Variants of a minibinder against a Streptomyces DUF5133 domain-containing protein

Target sequence: MLTPSPDVMRTLLARYNELQLRHSQDSDYELQRSLEDVTYTLCVSTGTRTVHDALLAADSILRKAASEEEAAAGIPVQRMTGARPAIPKPRTL

Starting binder sequence: SIVRMALKELRKALKQIRKDVKEAKSVADLERVAQMAYNAIELAIATLNAATKEDDKREAQSILVQLLSIYFRLVRTIHLMNN

Every structure here is predicted, and every binding outcome is computed from those structures rather than measured.

1. What does R76L, arginine to leucine in the binder's third helix, do to the starting design? Result: Predicted affinity falls. The mutation trades a positive charge for a hydrophobic side chain, but neither sequence has a reliable placement on the target, so contacts cannot explain the loss. The start remains the working design.

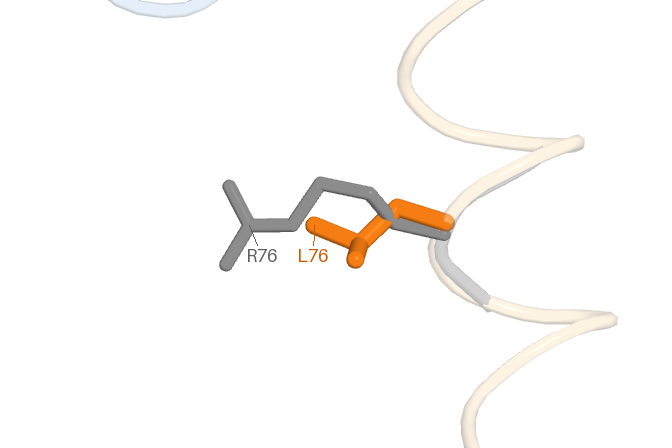
R76L, with the old binder laid onto the new pose, the old side chain gray and the new one orange; target residues, blue in close-ups, are too distant to be drawn here. In every panel, a dashed line is a polar contact in that particular model; only those that persist from model to model count as bonds in the text.

2. How does I45K, which puts lysine in place of isoleucine in the binder's second helix, fare? Result: The calculation disfavors it. A branched hydrophobic residue becomes long and charged, though with both poses uncertain, no particular interaction can be blamed. Ile45 stays.

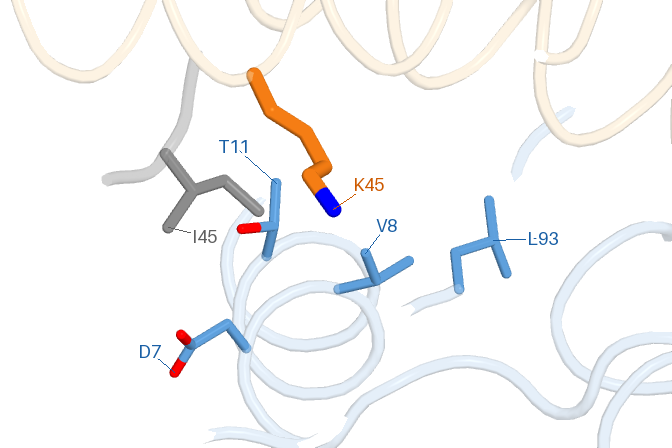
I45K beside target Asp7, Val8, Thr11 and Leu93.

3. What follows from Y38M, also in the second helix? Result: The predicted effect is negative. Flexible methionine has neither the ring nor the hydroxyl of binder Tyr38. The binder's placement is still unresolved, and the mutation is dropped.

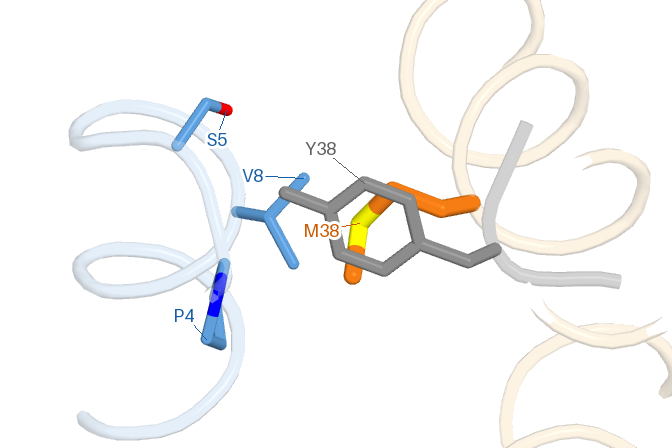
Y38M with target Pro4, Ser5 and Val8.

4. What about Y38F, which keeps the ring and removes only the hydroxyl? Result: Predicted affinity falls relative to the working design. This suggests that the hydroxyl is useful, although there is no dependable pose to show how.

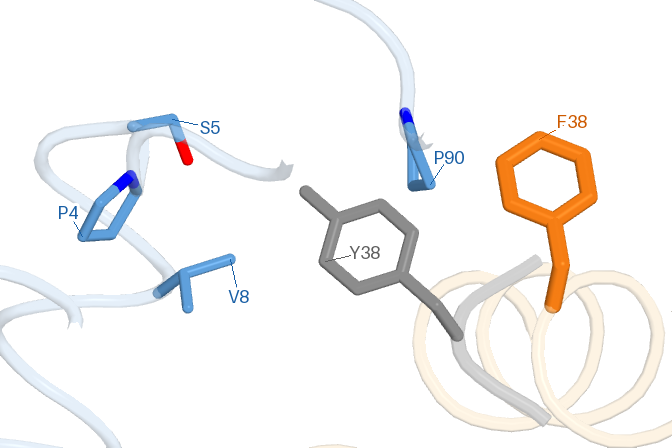
Y38F with target Pro4, Ser5, Val8 and Pro90.

5. How does the larger aromatic side chain of Y38W compare? Result: This variant is disfavored by the calculation. Its docking is too uncertain to interpret, but aromatic character alone does not appear to replace tyrosine.

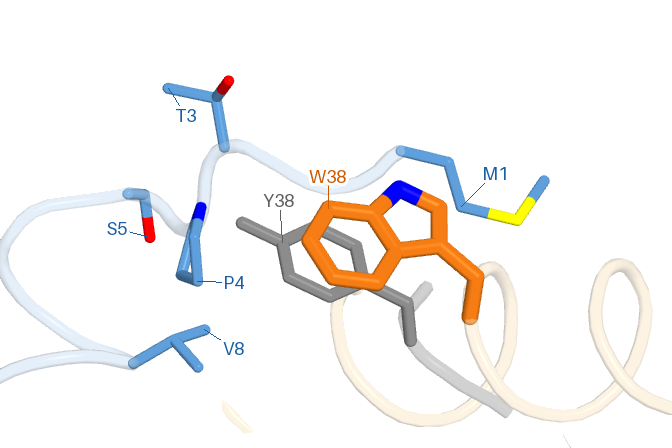
Y38W with target Met1, Thr3, Pro4, Ser5 and Val8.

6. What happens when Y38R brings a positive charge to the same position? Result: The predicted effect is negative, again without trustworthy contacts to explain it. Tyrosine ranks above methionine, phenylalanine, tryptophan and arginine here, and the working design keeps it.

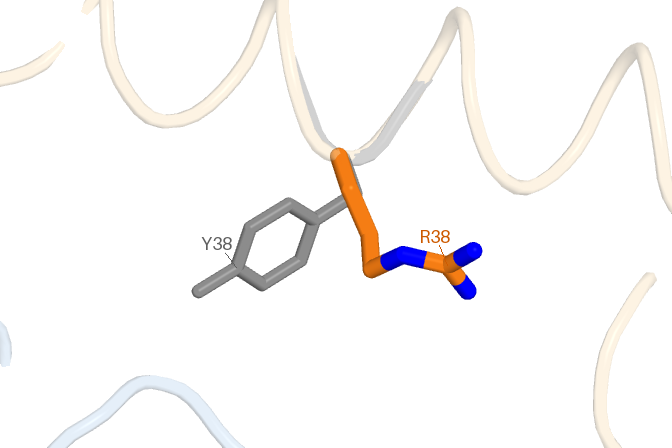
Y38R, with the old binder laid onto the new pose and no target residue near enough to draw.

7. What does R76H, arginine to histidine in the third helix, do? Result: Predicted affinity is about the same. The shorter, mostly neutral His76 makes no consistent contact with the target, and the working design offers no settled pose for comparison. Arg76 is retained.

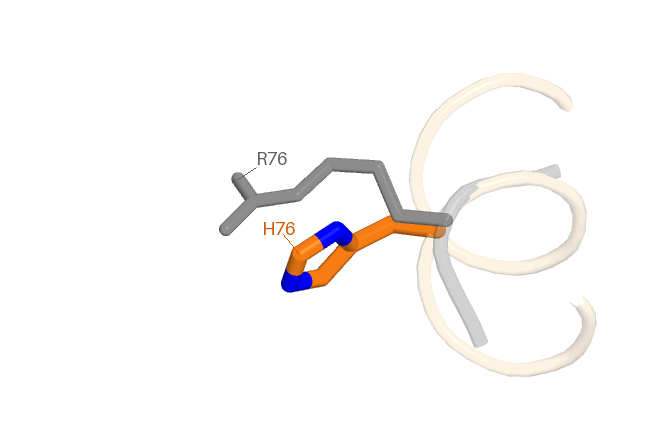
R76H, with the old binder laid onto the new pose and no target residue in drawing range.

8. How does V65D, valine to aspartate in the third helix, fare? Result: Predicted affinity rises sharply. The binder now takes a defined position, in which its Asp65 just grazes target Arg15. A negative charge plausibly suits the surroundings of that arginine better than valine does, though so light a contact explains the large gain only in part. This variant becomes the working design.

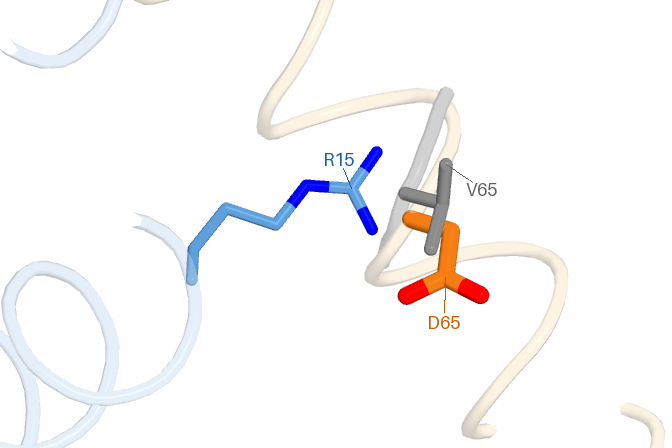
V65D beside target Arg15.

9. What is the effect of I45H, isoleucine to histidine in the second helix? Result: The calculation strongly disfavors it. In the working design, binder Ile45 rests against target Asp7, Val8 and Thr11; with histidine, the binder can no longer be placed reliably. A polar ring is probably a poor substitute against valine and the methyl group of threonine, a reading that also fits the earlier loss with lysine. Ile45 stays.

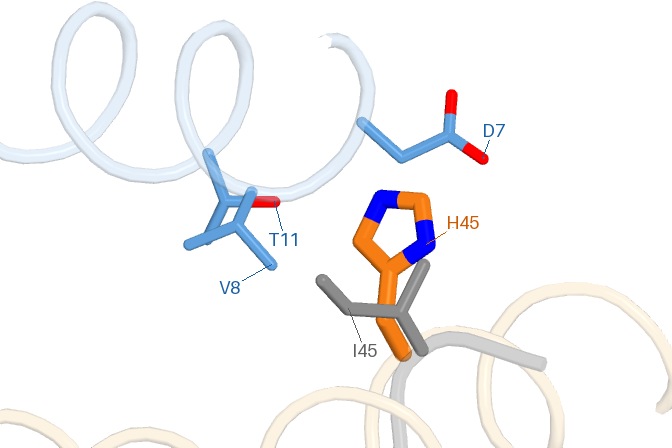
I45H with target Asp7, Val8 and Thr11.

10. What comes of F72I, which replaces a third-helix phenylalanine with the smaller isoleucine? Result: The predicted effect is large and positive. Binder Phe72 lies against target Leu12, Arg15, Asp37, Val38 and Thr41. Ile72 keeps only Asp37, Val38 and Thr41, and adds a backbone hydrogen bond to Thr41. Elsewhere, binder Ile45 loses touch with target Thr11, and binder Glu42 comes close to the like-charged target Asp7. Since the gain comes despite these apparent costs, a reasonable inference is that the ring crowds the site and a smaller residue lets the helix sit better. F72I is carried forward.

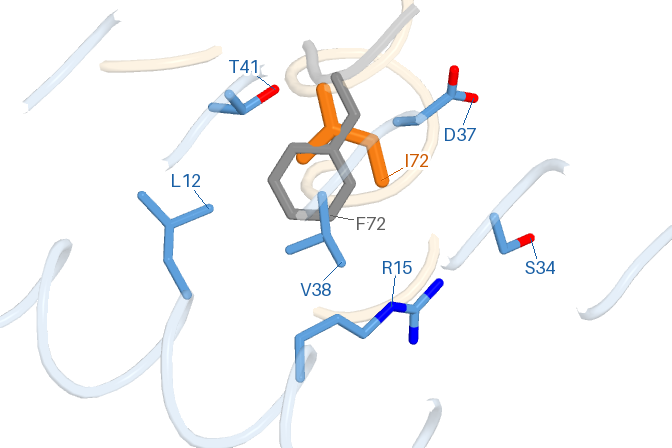
F72I among target Leu12, Arg15, Ser34, Asp37, Val38 and Thr41.

11. How do I72T and L80E, both in the third helix, act together? Result: Predicted affinity rises. Binder Thr72 still nestles against target Asp37, Val38 and Thr41, without the backbone hydrogen bond. Binder Leu80 only brushes target Tyr40, and Glu80 has no lasting target contact. Binder Ile45 regains target Thr11, and binder Leu68 settles against target Arg15, which loses its hydrogen bond with binder Ser69. Threonine is branched like isoleucine but smaller and more polar, which may suit this partly polar site, while glutamate may suit an exposed position. Neither mutation can be credited alone, and both enter the working design.

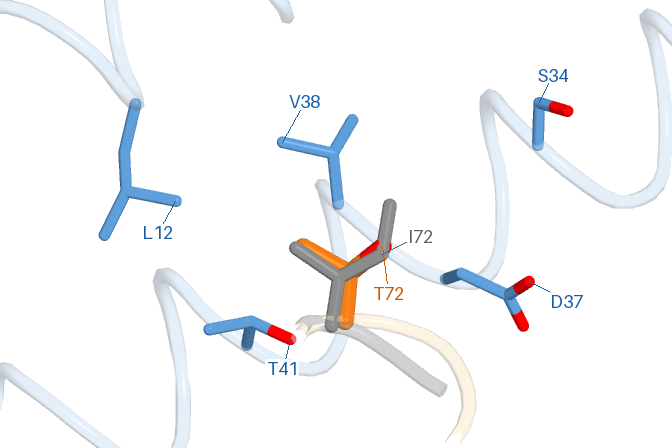
I72T among target Leu12, Ser34, Asp37, Val38 and Thr41.

12. What happens when T72W puts tryptophan at position 72? Result: Predicted affinity falls steeply. The fit of binder Thr72 against target Asp37, Val38 and Thr41 gives way to an uncertain pose. Together with the gain on removing phenylalanine, this suggests that the site has little room for a large ring. Thr72 remains.

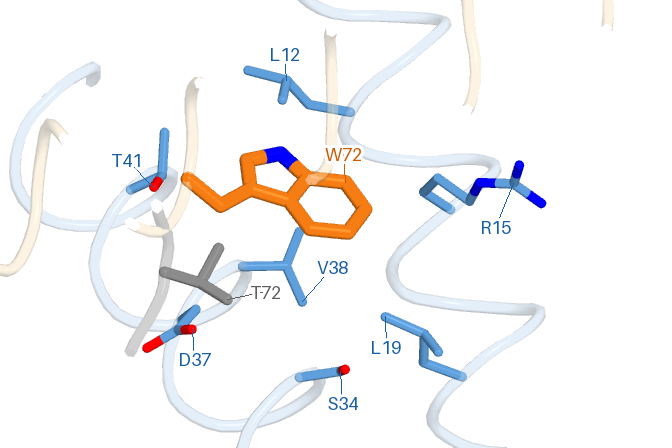
T72W among target Leu12, Arg15, Leu19, Ser34, Asp37, Val38 and Thr41.

13. How does H79Y, histidine to tyrosine near the end of the third helix, compare? Result: The predicted effect is roughly neutral. Binder His79 both leans on target Tyr40 and hydrogen-bonds to it. Tyr79 keeps the packing without the bond, while binder Tyr71 gains contact with target Thr41. These changes may offset each other, and the working design keeps His79.

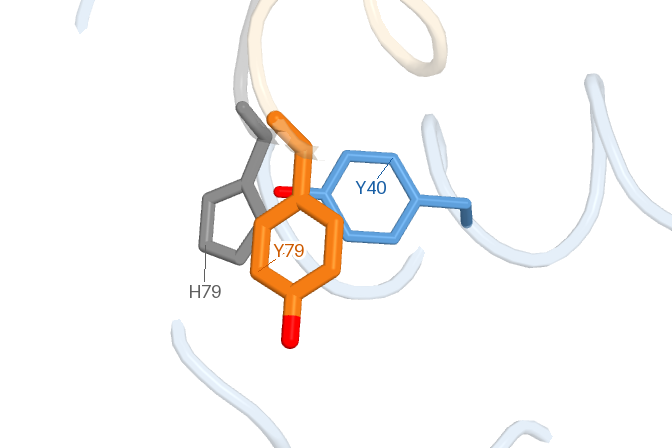
H79Y beside target Tyr40.

14. What do I41P in the second helix and L68P in the third do together? Result: The pair is strongly disfavored by the calculation. In the working design, binder Ile41 meets target Val8, and binder Leu68 lies along target Thr11 and Arg15. The variant has no dependable placement. Proline lacks the backbone NH needed for helical hydrogen bonding, so the mutations probably distort the helices as well as removing hydrophobic packing. Their separate effects are unknown, and neither is kept.

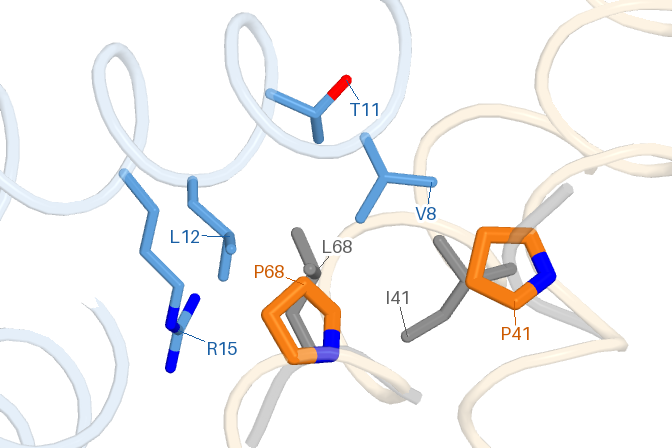
L68P and I41P, with the variant laid onto the earlier design's pose, near target Val8, Thr11, Leu12 and Arg15.

15. What follows from K25E, a charge reversal in a binder loop? Result: Predicted affinity is essentially unchanged. Neither lysine nor glutamate engages the target steadily from here, which probably explains why the charge matters so little. Lys25 stays.

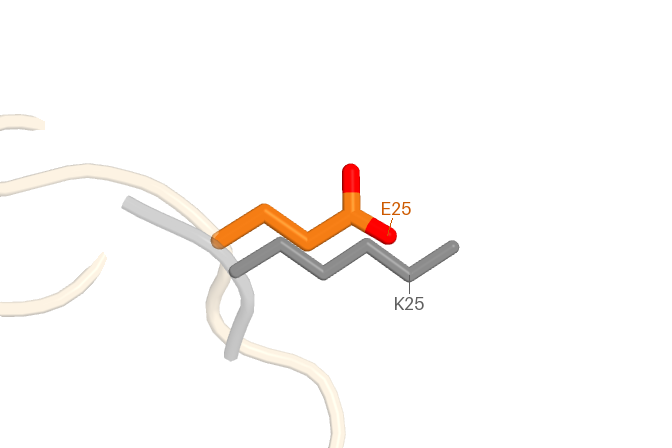
K25E, with no target residue close enough to be shown.

16. How does the second helix respond to E42M with I45F? Result: The predicted effect is strongly negative. Binder Glu42 hydrogen-bonds to target Ser5 and presses against Val8, whereas Met42 only skims them. Binder Phe45 keeps the contacts of Ile45 with target Asp7 and Thr11 but loses Val8. Farther away, binder Val75 parts from target Val44, and binder Asp65 comes near the negative charge of target Glu18. Any relief of the repulsion between binder Glu42 and target Asp7 seems outweighed by poorer fit, although the loss cannot be assigned to either mutation. Both are dropped.

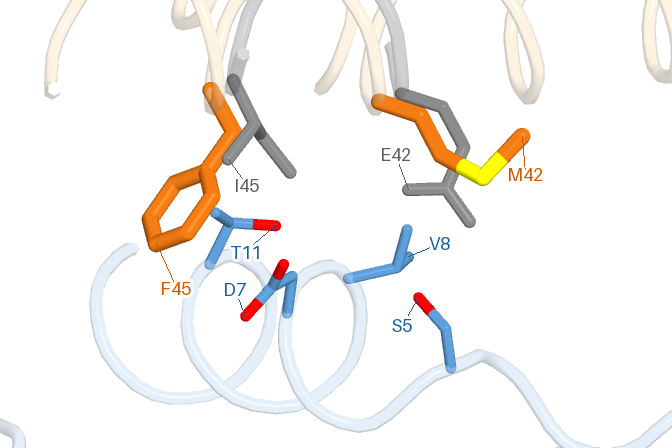
I45F and E42M with target Ser5, Asp7, Val8 and Thr11.

17. What results from Y71I and H79I, which replace third-helix rings with isoleucine? Result: There is a large fall in predicted affinity. Binder Tyr71 rests on target Met1, but Ile71 finds no steady partner. Binder Ile79 touches target Tyr40 and Val44 but cannot make histidine's hydrogen bond to Tyr40. Also lost are the hydrogen bond from binder Tyr38 to the backbone of target Ser5, the contact of binder Ile45 with target Thr11, and the salt bridge from binder Arg76 to target Glu36. Such scattered losses suggest a shift of the whole interface, for which either mutation or both could be responsible. The working design is unchanged.

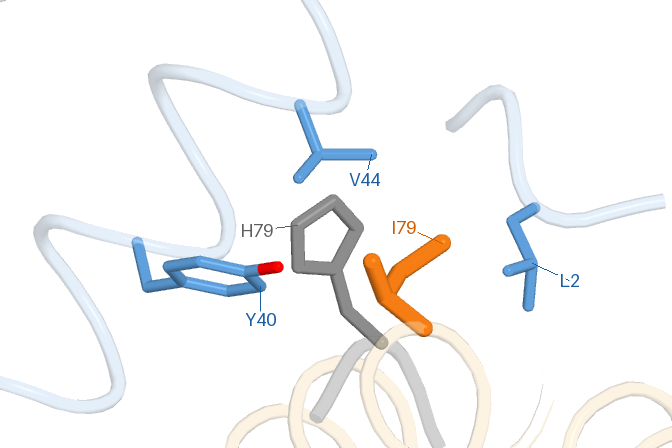
H79I with target Leu2, Tyr40 and Val44.

18. What does R73K, arginine to lysine in the third helix, do? Result: Predicted affinity stays about level. Binder Arg73 lies against target Arg33 and Asp37, forming a salt bridge with the aspartate while sitting close to the arginine's like charge. Lys73 makes only glancing contact with Asp37. Losing an attraction and a repulsion together may leave little net change. Arg73 is retained.

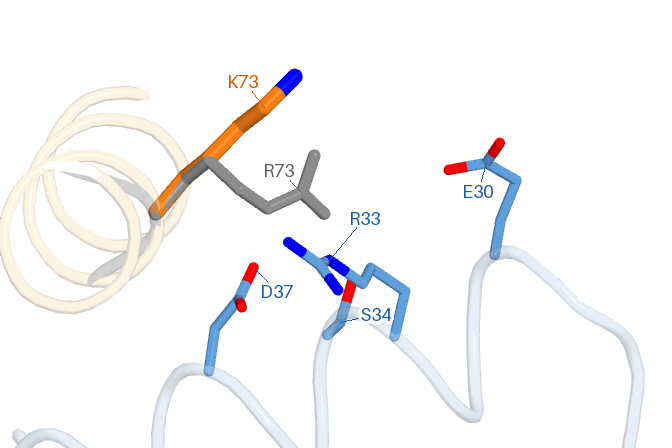
R73K with target Glu30, Arg33, Ser34 and Asp37.

The best design overall carries V65D, F72T (by way of isoleucine) and L80E. The calculation favors it far above the start and predicts its interface with confidence.

Final binder sequence: SIVRMALKELRKALKQIRKDVKEAKSVADLERVAQMAYNAIELAIATLNAATKEDDKREAQSILDQLLSIYTRLVRTIHEMNN

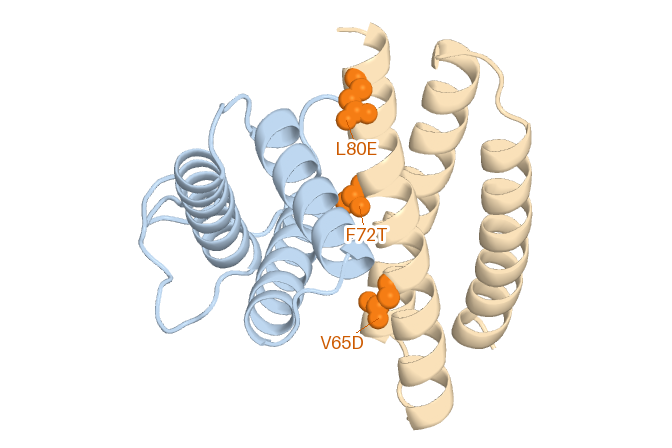
The whole final complex, with the target pale blue, the binder pale orange and the side chains that differ from the start as orange spheres.

What does this target want from a binder? The predictions favor a face built from the second and third helices. Against the target's N-terminal region, they favor aliphatic side chains: binder Ile41 and Ile45 cover target Val8, binder Leu64 and Leu68 meet target Thr11, and Leu68 also reaches target Arg15. Beside this patch, binder Tyr38 and Glu42 combine packing with hydrogen bonds to target Ser5, and the ring of binder Tyr71 rests on target Met1. Aspartate is strongly preferred to valine at binder position 65, although it is not among the final design's firm contacts.

Along the target helix running from Arg33 to Val44, the predictions favor a compact, branched residue such as threonine or isoleucine at binder position 72. Binder Val75 adds packing against target Thr41 and Val44, and binder His79 pairs with target Tyr40. Binder Arg73 and Arg76 form salt bridges to target Asp37, with Arg76 also reaching target Glu36. Lysine at binder position 73, tyrosine at 79 and a charge reversal at loop position 25 are tolerated without predicted gain.

The predictions argue against large aromatic rings at binder position 72, lysine or histidine at 45, and the tested replacements of Tyr38, although those were compared without a reliable pose. They also disfavor the paired prolines in the interface helices, E42M with I45F, and Y71I with H79I.